Biochemist: The target is an SCP2 domain-containing protein from Pyrobaculum: MFKPTQGWASGLCKNLQYEGAEGVFVIRAVNAPLEISKTGVLTLLLEFVGGKCSRALLAEGDQNGDYIIEGNYDVFMKIFEGSLPAFAAFALGKIRLVKGSLSRLADYMPLALAIVEEARRVAGYK

The starting nanobody, numbered sequentially along its chain, is: EVQLVESGGGLVQAGGSLRLSCVASGISISSHNLAWYRQPPGNERDWVATIYPSSTMYADSVKGRFTVSRDNAKNTLYLQMNSLEPEDTATYYCWDEKLMIWGQGTLVTVSS

Modelled complex:
């Protein structure tokens, strides 16, 4: 079973780039099991500067950013294992934008897919 | 006004086949990522298949049985469903990823 760690977060950030990406992107997983998060909320923060991921943080609880995408922890796990595409999770309302511009998020959909692909690679999924 | 309208649903025996259509109006969908989803009675809506301009993806539960395709001249998305099972009973929806809109759905009932 995949368990997110700071090492995993730093690893996915290392090779992550997307032309024009700027700002702080936050992925907030709610209803996480206790062995994953004591608060039930686990947050991945990725900061982009000049199109490159410059910083990654995996943290308990809320983190602020320019874009915040929230969903249940089990939904994110299905995305990483490959049984639910990220675009489907968004279409079905299983993950949603809770902060930021929806029109700007649509421009970043290729970045969202790249984040998932890199997260899967670093976690060892094929 | 932009709309997606599904059709082709109905009652079919297990093992049978059915083809669903989704006609778009008000905009060309030729370059769009399009998808089929379904909602079984009393359950959440689930992803079925997605068509990109040059590739397709399928949920594991339908691989080898369902085929998604498009006809850009008719501005229409299709879902060919073969070897239908009672578990395929659902309302089927088409989705345009670029426009982020749903159709109204078409009901497929598969009897044993």
């Amino acid at each position: 079973m995949f368990k997110p760690t700071q090492g995993w977060a730093s690893g996915l950030c290392k090779n992550l780039q997307y032309e024009g990406a700027e700002g702080v992107f936050v992925i907030r997983a709610v209803n996480a099991p206790l062995e994953i998060s004591k608060t039930g909320v686990l947050t991945l923060l990725l900061e982009f500067v000049g199109g490159k991921c410059s910083r990654a943080l995996l943290a308990e609880g809320d983190q602020n950013g320019d874009y915040i995408i929230e969903g249940n922890y089990d939904v994110f796990m299905k995305i990483f294992e490959g049984s639910l595409p990220a675009f489907a999770a968004f279409a079905l309302g299983k993950i949603r934008l809770v902060k930021g511009s929806l029109s700007r998020l649509a421009d970043y959909m290729p970045l969202a897919l790249a984040i998932v692909e890199e997260a899967r690679r670093v976690a060892g999924y094929k | 006004e932009v709309q997606l309208v599904e059709s082709g649903g109905g009652l079919v025996q297990a093992g049978g086949s059915l083809r669903l259509s989704c006609v778009a109006s008000g905009i060309s969908i030729s370059s769009h990522n399009l998808a089929w989803y379904r909602q079984p009675p009393g359950n959440e809506r689930d992803w079925v298949a997605t068509i990109y301009p040059s590739s397709t993806m399928y949920a594991d539960s339908v691989k080898g049985r369902f085929t998604v395709s498009r006809d850009n001249a008719k501005n229409t998305l299709y879902l060919q469903m073969n070897s239908l099972e009672p578990e395929d009973t659902a309302t089927y929806y088409c989705w345009d990823e670029k426009l982020m809109i749903w159709g109204q759905g078409t009901l497929v009932t598969v009897s044993s």

Structural biologist: The structures and binding effects we discuss may be plausible, but all are computed rather than measured.

Biochemist: Take T50F in the binder's CDR2 with W95M in CDR3. T50 touches the target's F87, and W95 its A91.

Structural biologist: The variant comes out behind the starting design in the prediction, with no reliable placement on the target. A phenyl ring may crowd F87, or methionine may cover A91 less well than tryptophan.

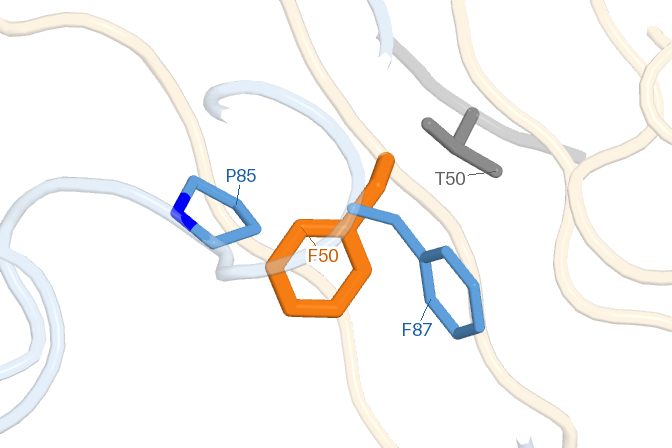
T50F beside the target's P85 and F87, with the old side chain gray, the new one orange and target residues blue. The close-ups each come from a single predicted structure, whose polar contacts are dashed; some don't hold up in repeat predictions, and the text doesn't count them.

Biochemist: What about T50L, E97V and M100N? The binder's T50 and E97 both meet the target's F87, while M100, in CDR3 with E97, has no consistent partner.

Structural biologist: That falls far behind in the prediction, so the starting design stays. The binder finds no settled position, leaving it unclear which substitution hurts.

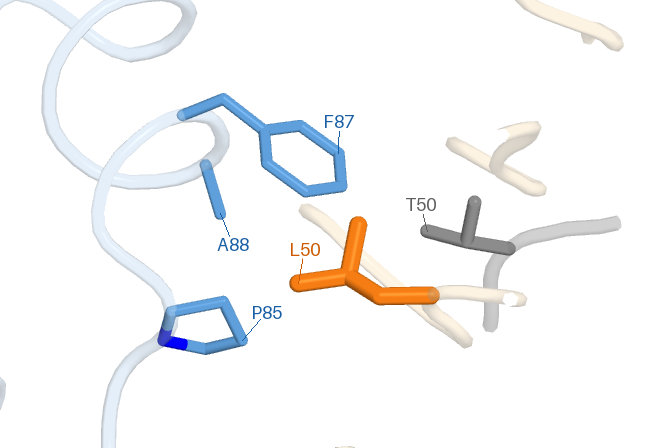
T50L with the target's P85, F87 and A88.

Biochemist: Next are Y52T in CDR2 and E97Y. Both old side chains rest against the target's F87.

Structural biologist: This pair comes out ahead in the prediction and becomes the best design so far, the base for what follows. T52 makes no lasting contact, but Y97 lies against the target's F87, A91 and M109. The binder also shifts: its N33 reaches M109, Y37 reaches A91, and K98 forms a salt bridge with D107. An aromatic ring probably suits this nonpolar patch better than a carboxylate, though the smaller residue at 52 may help permit the shift.

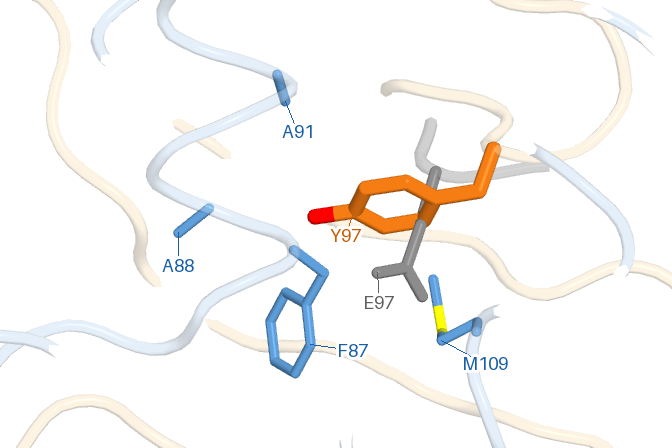
E97Y with the target's F87, A88, A91 and M109.

Biochemist: Now N33H in CDR1, with W95Y and Y97G. On the target, N33 touches M109, W95 touches A91, and Y97 spans F87, A91 and M109.

Structural biologist: The prediction puts it behind. Y95 still meets A91, but neither H33 nor G97 engages the target. Removing the ring at 97 likely leaves the patch uncovered.

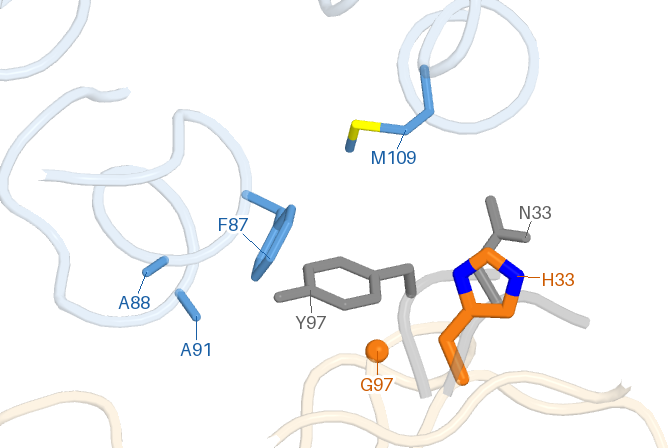
Y97G and N33H with the target's F87, A88, A91 and M109.

Biochemist: And N33Q, T50N and Y97S? These alter the binder's contacts with M109 through N33, F87 through T50, and the whole patch through Y97.

Structural biologist: Far behind in the prediction. Q33 and N50 both touch the target's F87, while S97 holds on to nothing. Polar amides seem a poor replacement for the lost aromatic surface.

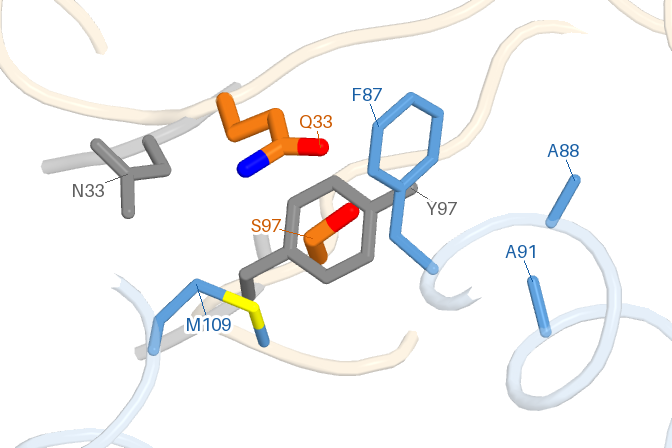
Y97S and N33Q with the target's F87, A88, A91 and M109.

Biochemist: Consider N33H, W95F and K98R. The old residues meet the target's M109, A91 and D107 respectively, the last through a salt bridge.

Structural biologist: It comes out behind in the prediction. H33 and F95 keep those partners, and R98 retains the salt bridge while adding the target's S103 and A106. The contacts don't explain the loss.

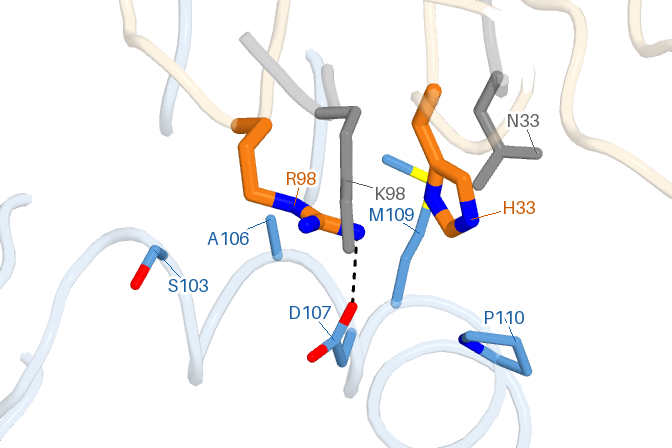
K98R and N33H with the target's S103, A106, D107, M109 and P110.

Biochemist: What of L34N in CDR1 and T52L? Neither old residue is in regular contact with the target.

Structural biologist: The variant moves ahead in the prediction, and both substitutions enter the best design so far. N34 stays off the interface, whereas L52 reaches the target's M109. Leucine against methionine is a plausible hydrophobic gain, although an indirect effect of N34 can't be excluded.

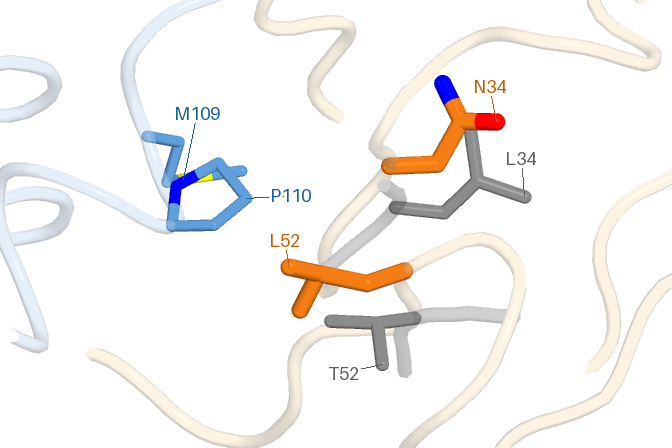
T52L and L34N with the target's M109 and P110.

Biochemist: Then N33T, T50V and L52Y. N33 and L52 share the target's M109, and T50 sits against F87.

Structural biologist: This lands far behind in the prediction, without a dependable binding arrangement. Valine is close to threonine in size, so crowding at 50 seems unlikely, but the three effects can't be separated.

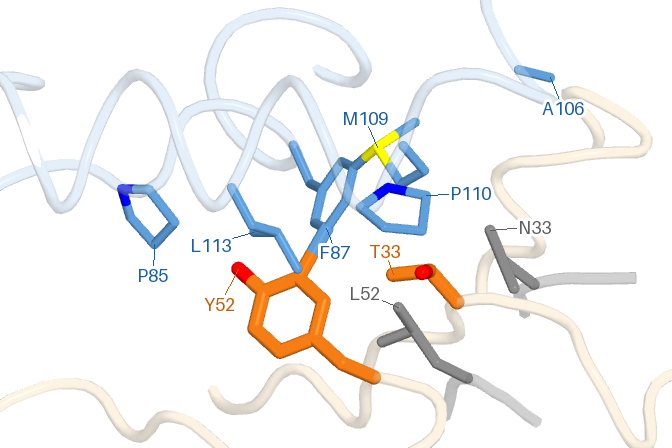
L52Y and N33T with the target's P85, F87, A106, M109, P110 and L113.

Biochemist: How about S28D in CDR1, S55L in CDR2, and K98N? The serines have no stable partners. K98 pairs with the target's D107 and now hydrogen-bonds to the backbone of S103.

Structural biologist: Ahead in the prediction, so all three carry forward in the best design so far. D28 stays clear of the target, L55 grazes L113, and N98 rests on A106. The binder's N33 gains a hydrogen bond to the A106 backbone. The salt bridge thus appears dispensable, perhaps because a shorter residue at 98 lets the binder settle closer.

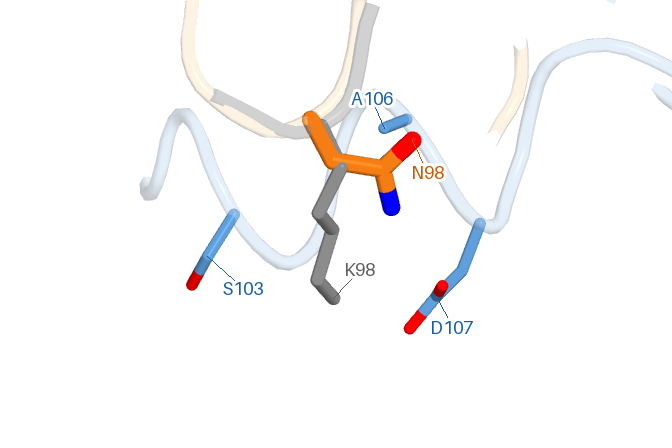
K98N with the target's S103, A106 and D107.

Biochemist: Take L52R with Y97G. L52 now covers the target's M109 and P110, and Y97 still covers F87, A91 and M109.

Structural biologist: In the prediction it drops far behind, and no convincing complex emerges. Introducing a charge beside nonpolar residues while removing a ring probably costs hydrophobic contact in both loops.

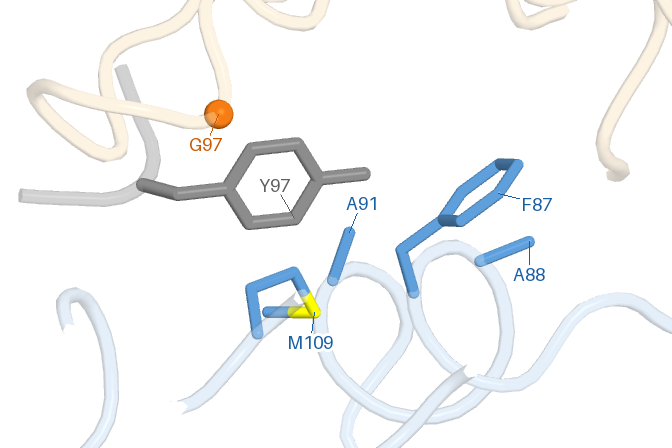
Y97G with the target's F87, A88, A91 and M109.

Biochemist: Suppose those same contacts are altered by L52Y and Y97E, along with D28I, away from the interface.

Structural biologist: It comes out about level in the prediction, and the best design so far stays. I28 remains unengaged, while Y52 and E97 each keep only the target's M109. The binder's N33 loses M109, and its W102 gains L92. The contacts don't readily explain how it holds up.

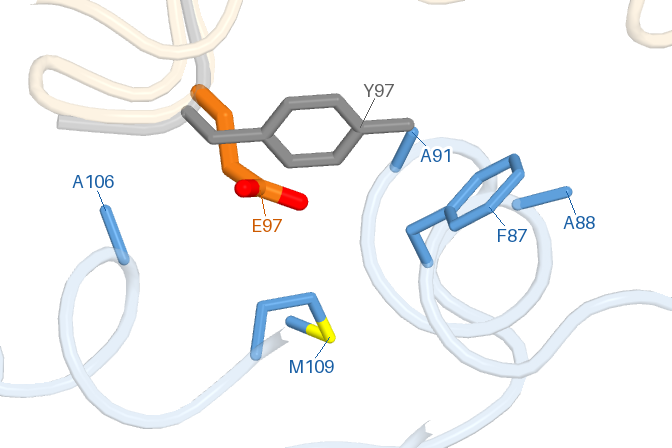
Y97E with the target's F87, A88, A91, A106 and M109.

Biochemist: Within CDR3, what about W95F, Y97A and N98D? W95 meets the target's A91, Y97 its nonpolar patch, and N98 its A106.

Structural biologist: The prediction leaves it far behind, with the binder's position uncertain. Two aromatic side chains shrink, and D98 might be repelled by the target's nearby D107.

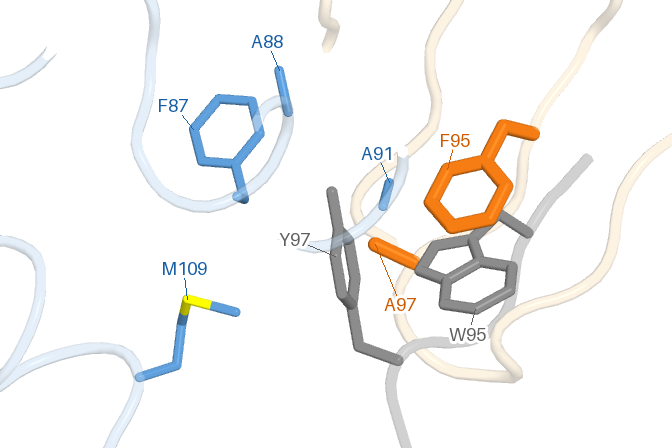
Y97A and W95F with the target's F87, A88, A91 and M109.

Biochemist: Next, T50D, L52Y and Y97Q. On the target, T50 touches F87, L52 touches M109 and P110, and Y97 bridges F87, A91 and M109.

Structural biologist: That also finishes far behind in the prediction and lacks a trustworthy placement. Burying aspartate against F87 would be costly, which may matter since L52Y with a polar residue at 97 is tolerated in the D28I variant.

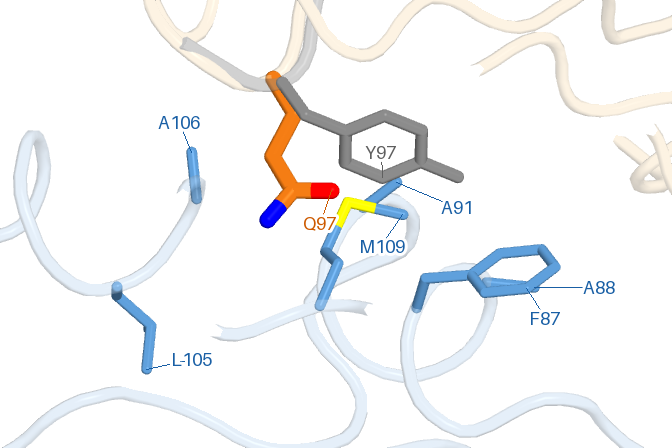
Y97Q, with the variant laid onto the earlier design's pose, beside the target's F87, A88, A91, L105, A106 and M109.

Biochemist: And N33L with N98W? N33 hydrogen-bonds to the target's A106 backbone and touches M109, while N98 rests on A106.

Structural biologist: The pair is far behind in the prediction, with no well-defined docking. Leucine's side chain can't supply that hydrogen bond, and tryptophan may be too bulky beside A106.

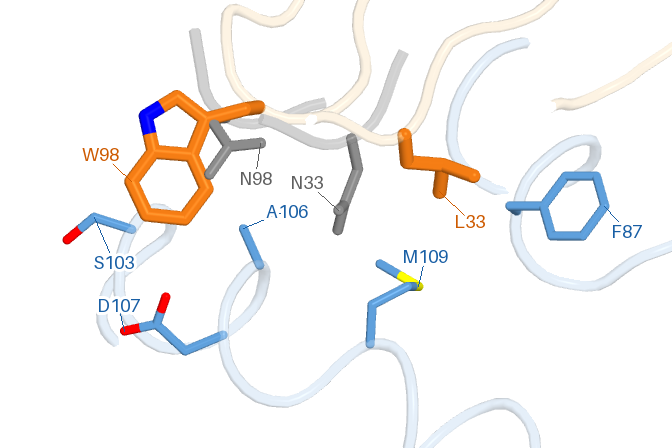
N33L and N98W with the target's F87, S103, A106, D107 and M109.

Biochemist: What if both asparagines, neighbors of the target's A106, change through N33W and N98S, and Y97M replaces the ring on F87, A91 and M109?

Structural biologist: It comes out far behind in the prediction, and the complex is again uncertain. All three new residues differ in shape from the old, so I suspect that added hydrophobicity can't make up for poor fit.

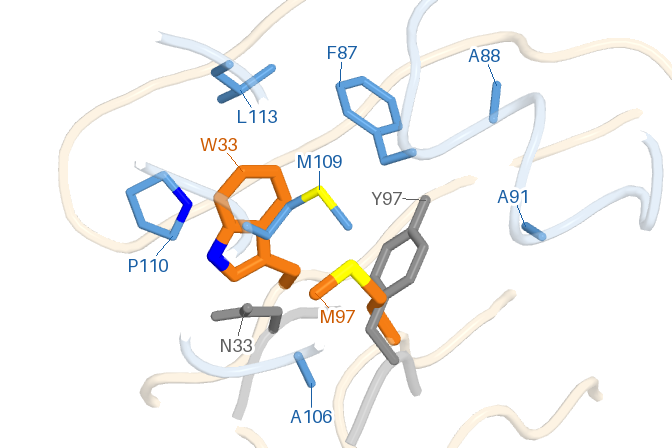
Y97M and N33W with the target's F87, A88, A91, A106, M109, P110 and L113.

Biochemist: Now N33I, T50Y and M57W. N33 engages the target's A106 and M109, T50 its F87, and M57, in CDR2, its F87 and L113.

Structural biologist: The predicted result is far behind, with no credible binding position. Two large rings may overcrowd F87, and isoleucine gives up the side-chain hydrogen bond at 33.

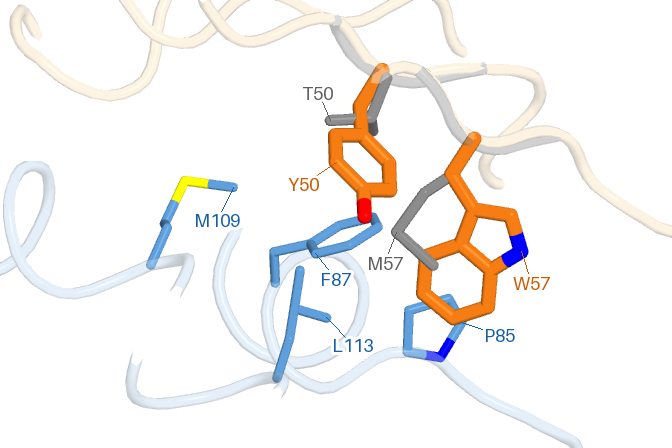
M57W and T50Y, with the variant laid onto the earlier design's pose, beside the target's P85, F87, M109 and L113.

Biochemist: Consider Y97E and N98K, which restore the starting residues. Y97 lies across the target's F87, A91 and M109, and N98 on A106.

Structural biologist: They come out far behind in the prediction. K98 touches the target's S103 and A106 and regains the D107 salt bridge, but E97 only skims F87, F90, A106 and M109. The ion pair apparently doesn't compensate for the looser nonpolar contact.

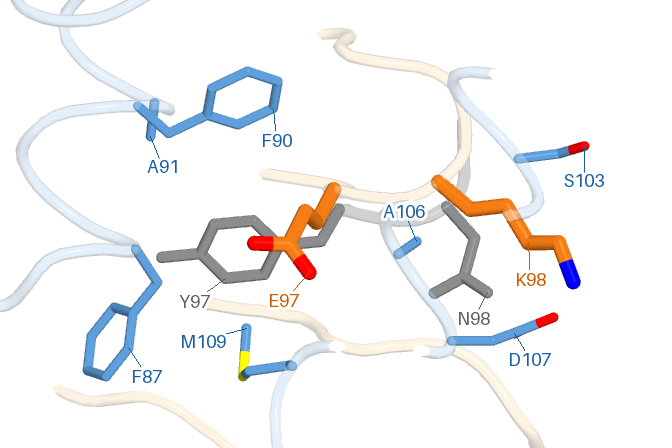
Y97E and N98K with the target's F87, F90, A91, S103, A106, D107 and M109.

Biochemist: How do L52Y, L55S and Y97E fare? L52 covers the target's M109 and P110, L55 grazes L113, and Y97 occupies its usual patch.

Structural biologist: They fall far behind in the prediction. Y52 merely brushes the target's F87 and L113, S55 is disengaged, and E97 keeps only M109. The binder's N33 loses both A106 and M109, and M57 loses L113. The level variant shares L52Y and Y97E, so the difference lies in having I28 and L55 there versus D28 and S55 here. A nonpolar residue at 55 may help seat CDR2.

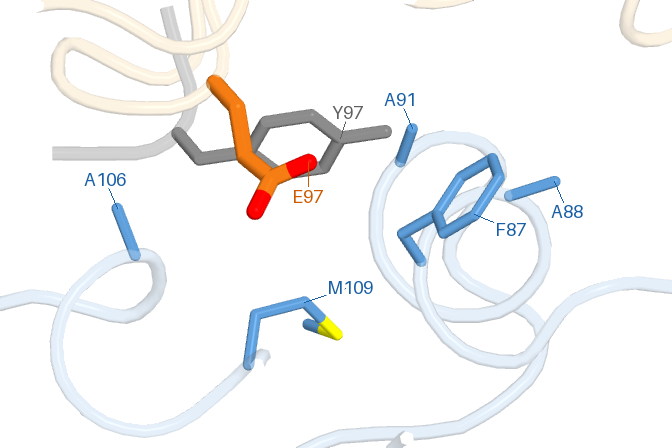
Y97E with the target's F87, A88, A91, A106 and M109.

Biochemist: What about L55F, M57L and M100I? L55 lightly touches the target's L113, M57 meets F87 and L113, and M100 by now reaches F90.

Structural biologist: This comes out ahead in the prediction, and all three are kept. F55 lies against the target's P110 and L113, while L57 and I100 preserve the methionines' partners. The ring probably covers that helix more fully, though the two branched side chains may also fit better.

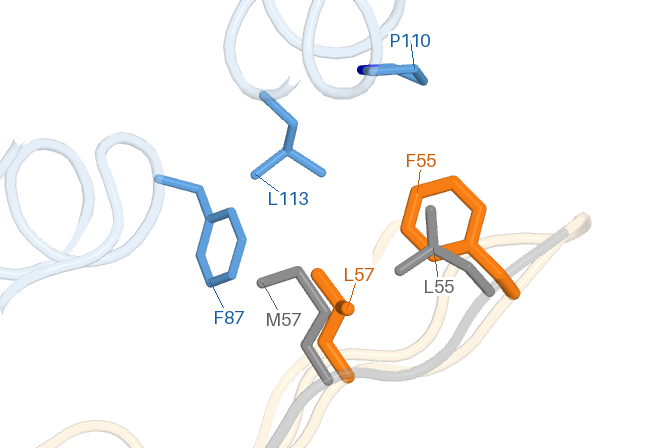
M57L and L55F with the target's F87, P110 and L113.

Biochemist: Which design is best overall?

Structural biologist: That one, far ahead of the start in the prediction and with a confidently modelled interface. Its sequence is: EVQLVESGGGLVQAGGSLRLSCVASGIDISSHNNAWYRQPPGNERDWVATILPSFTLYADSVKGRFTVSRDNAKNTLYLQMNSLEPEDTATYYCWDYNLIIWGQGTLVTVSS

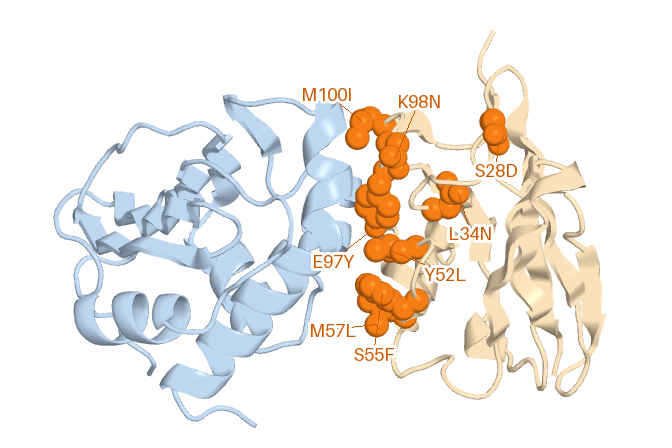
The whole final complex, with the target pale blue, the binder pale orange and side chains that differ from the start as orange spheres.

Biochemist: So what does this target want from a binder?

Structural biologist: The predictions favor close coverage of its nonpolar helical surface. An aromatic residue suits binder position 97: in the final model, Y97 spans the target's F87, A91 and M109 and hydrogen-bonds to the F87 backbone. Hydrophobic L52, F55 and L57 together cover the target's F87, M109, P110 and L113, while I100 meets F90 and W95 meets A91. The binder's framework residues Y37, R45, W47 and W102 cover the stretch from P85 to L92, and E44 pairs with the target's K94.

The predictions also favor compact polar residues in two places: T50 beside the target's F87, and N33 bonding to its A106 backbone. Every variant replacing either, or W95, falls behind, though always with other substitutions present. They generally disfavor small or charged residues at 97, bulk at 33 or 50, and giving up nonpolar contact for a salt bridge to the target's D107.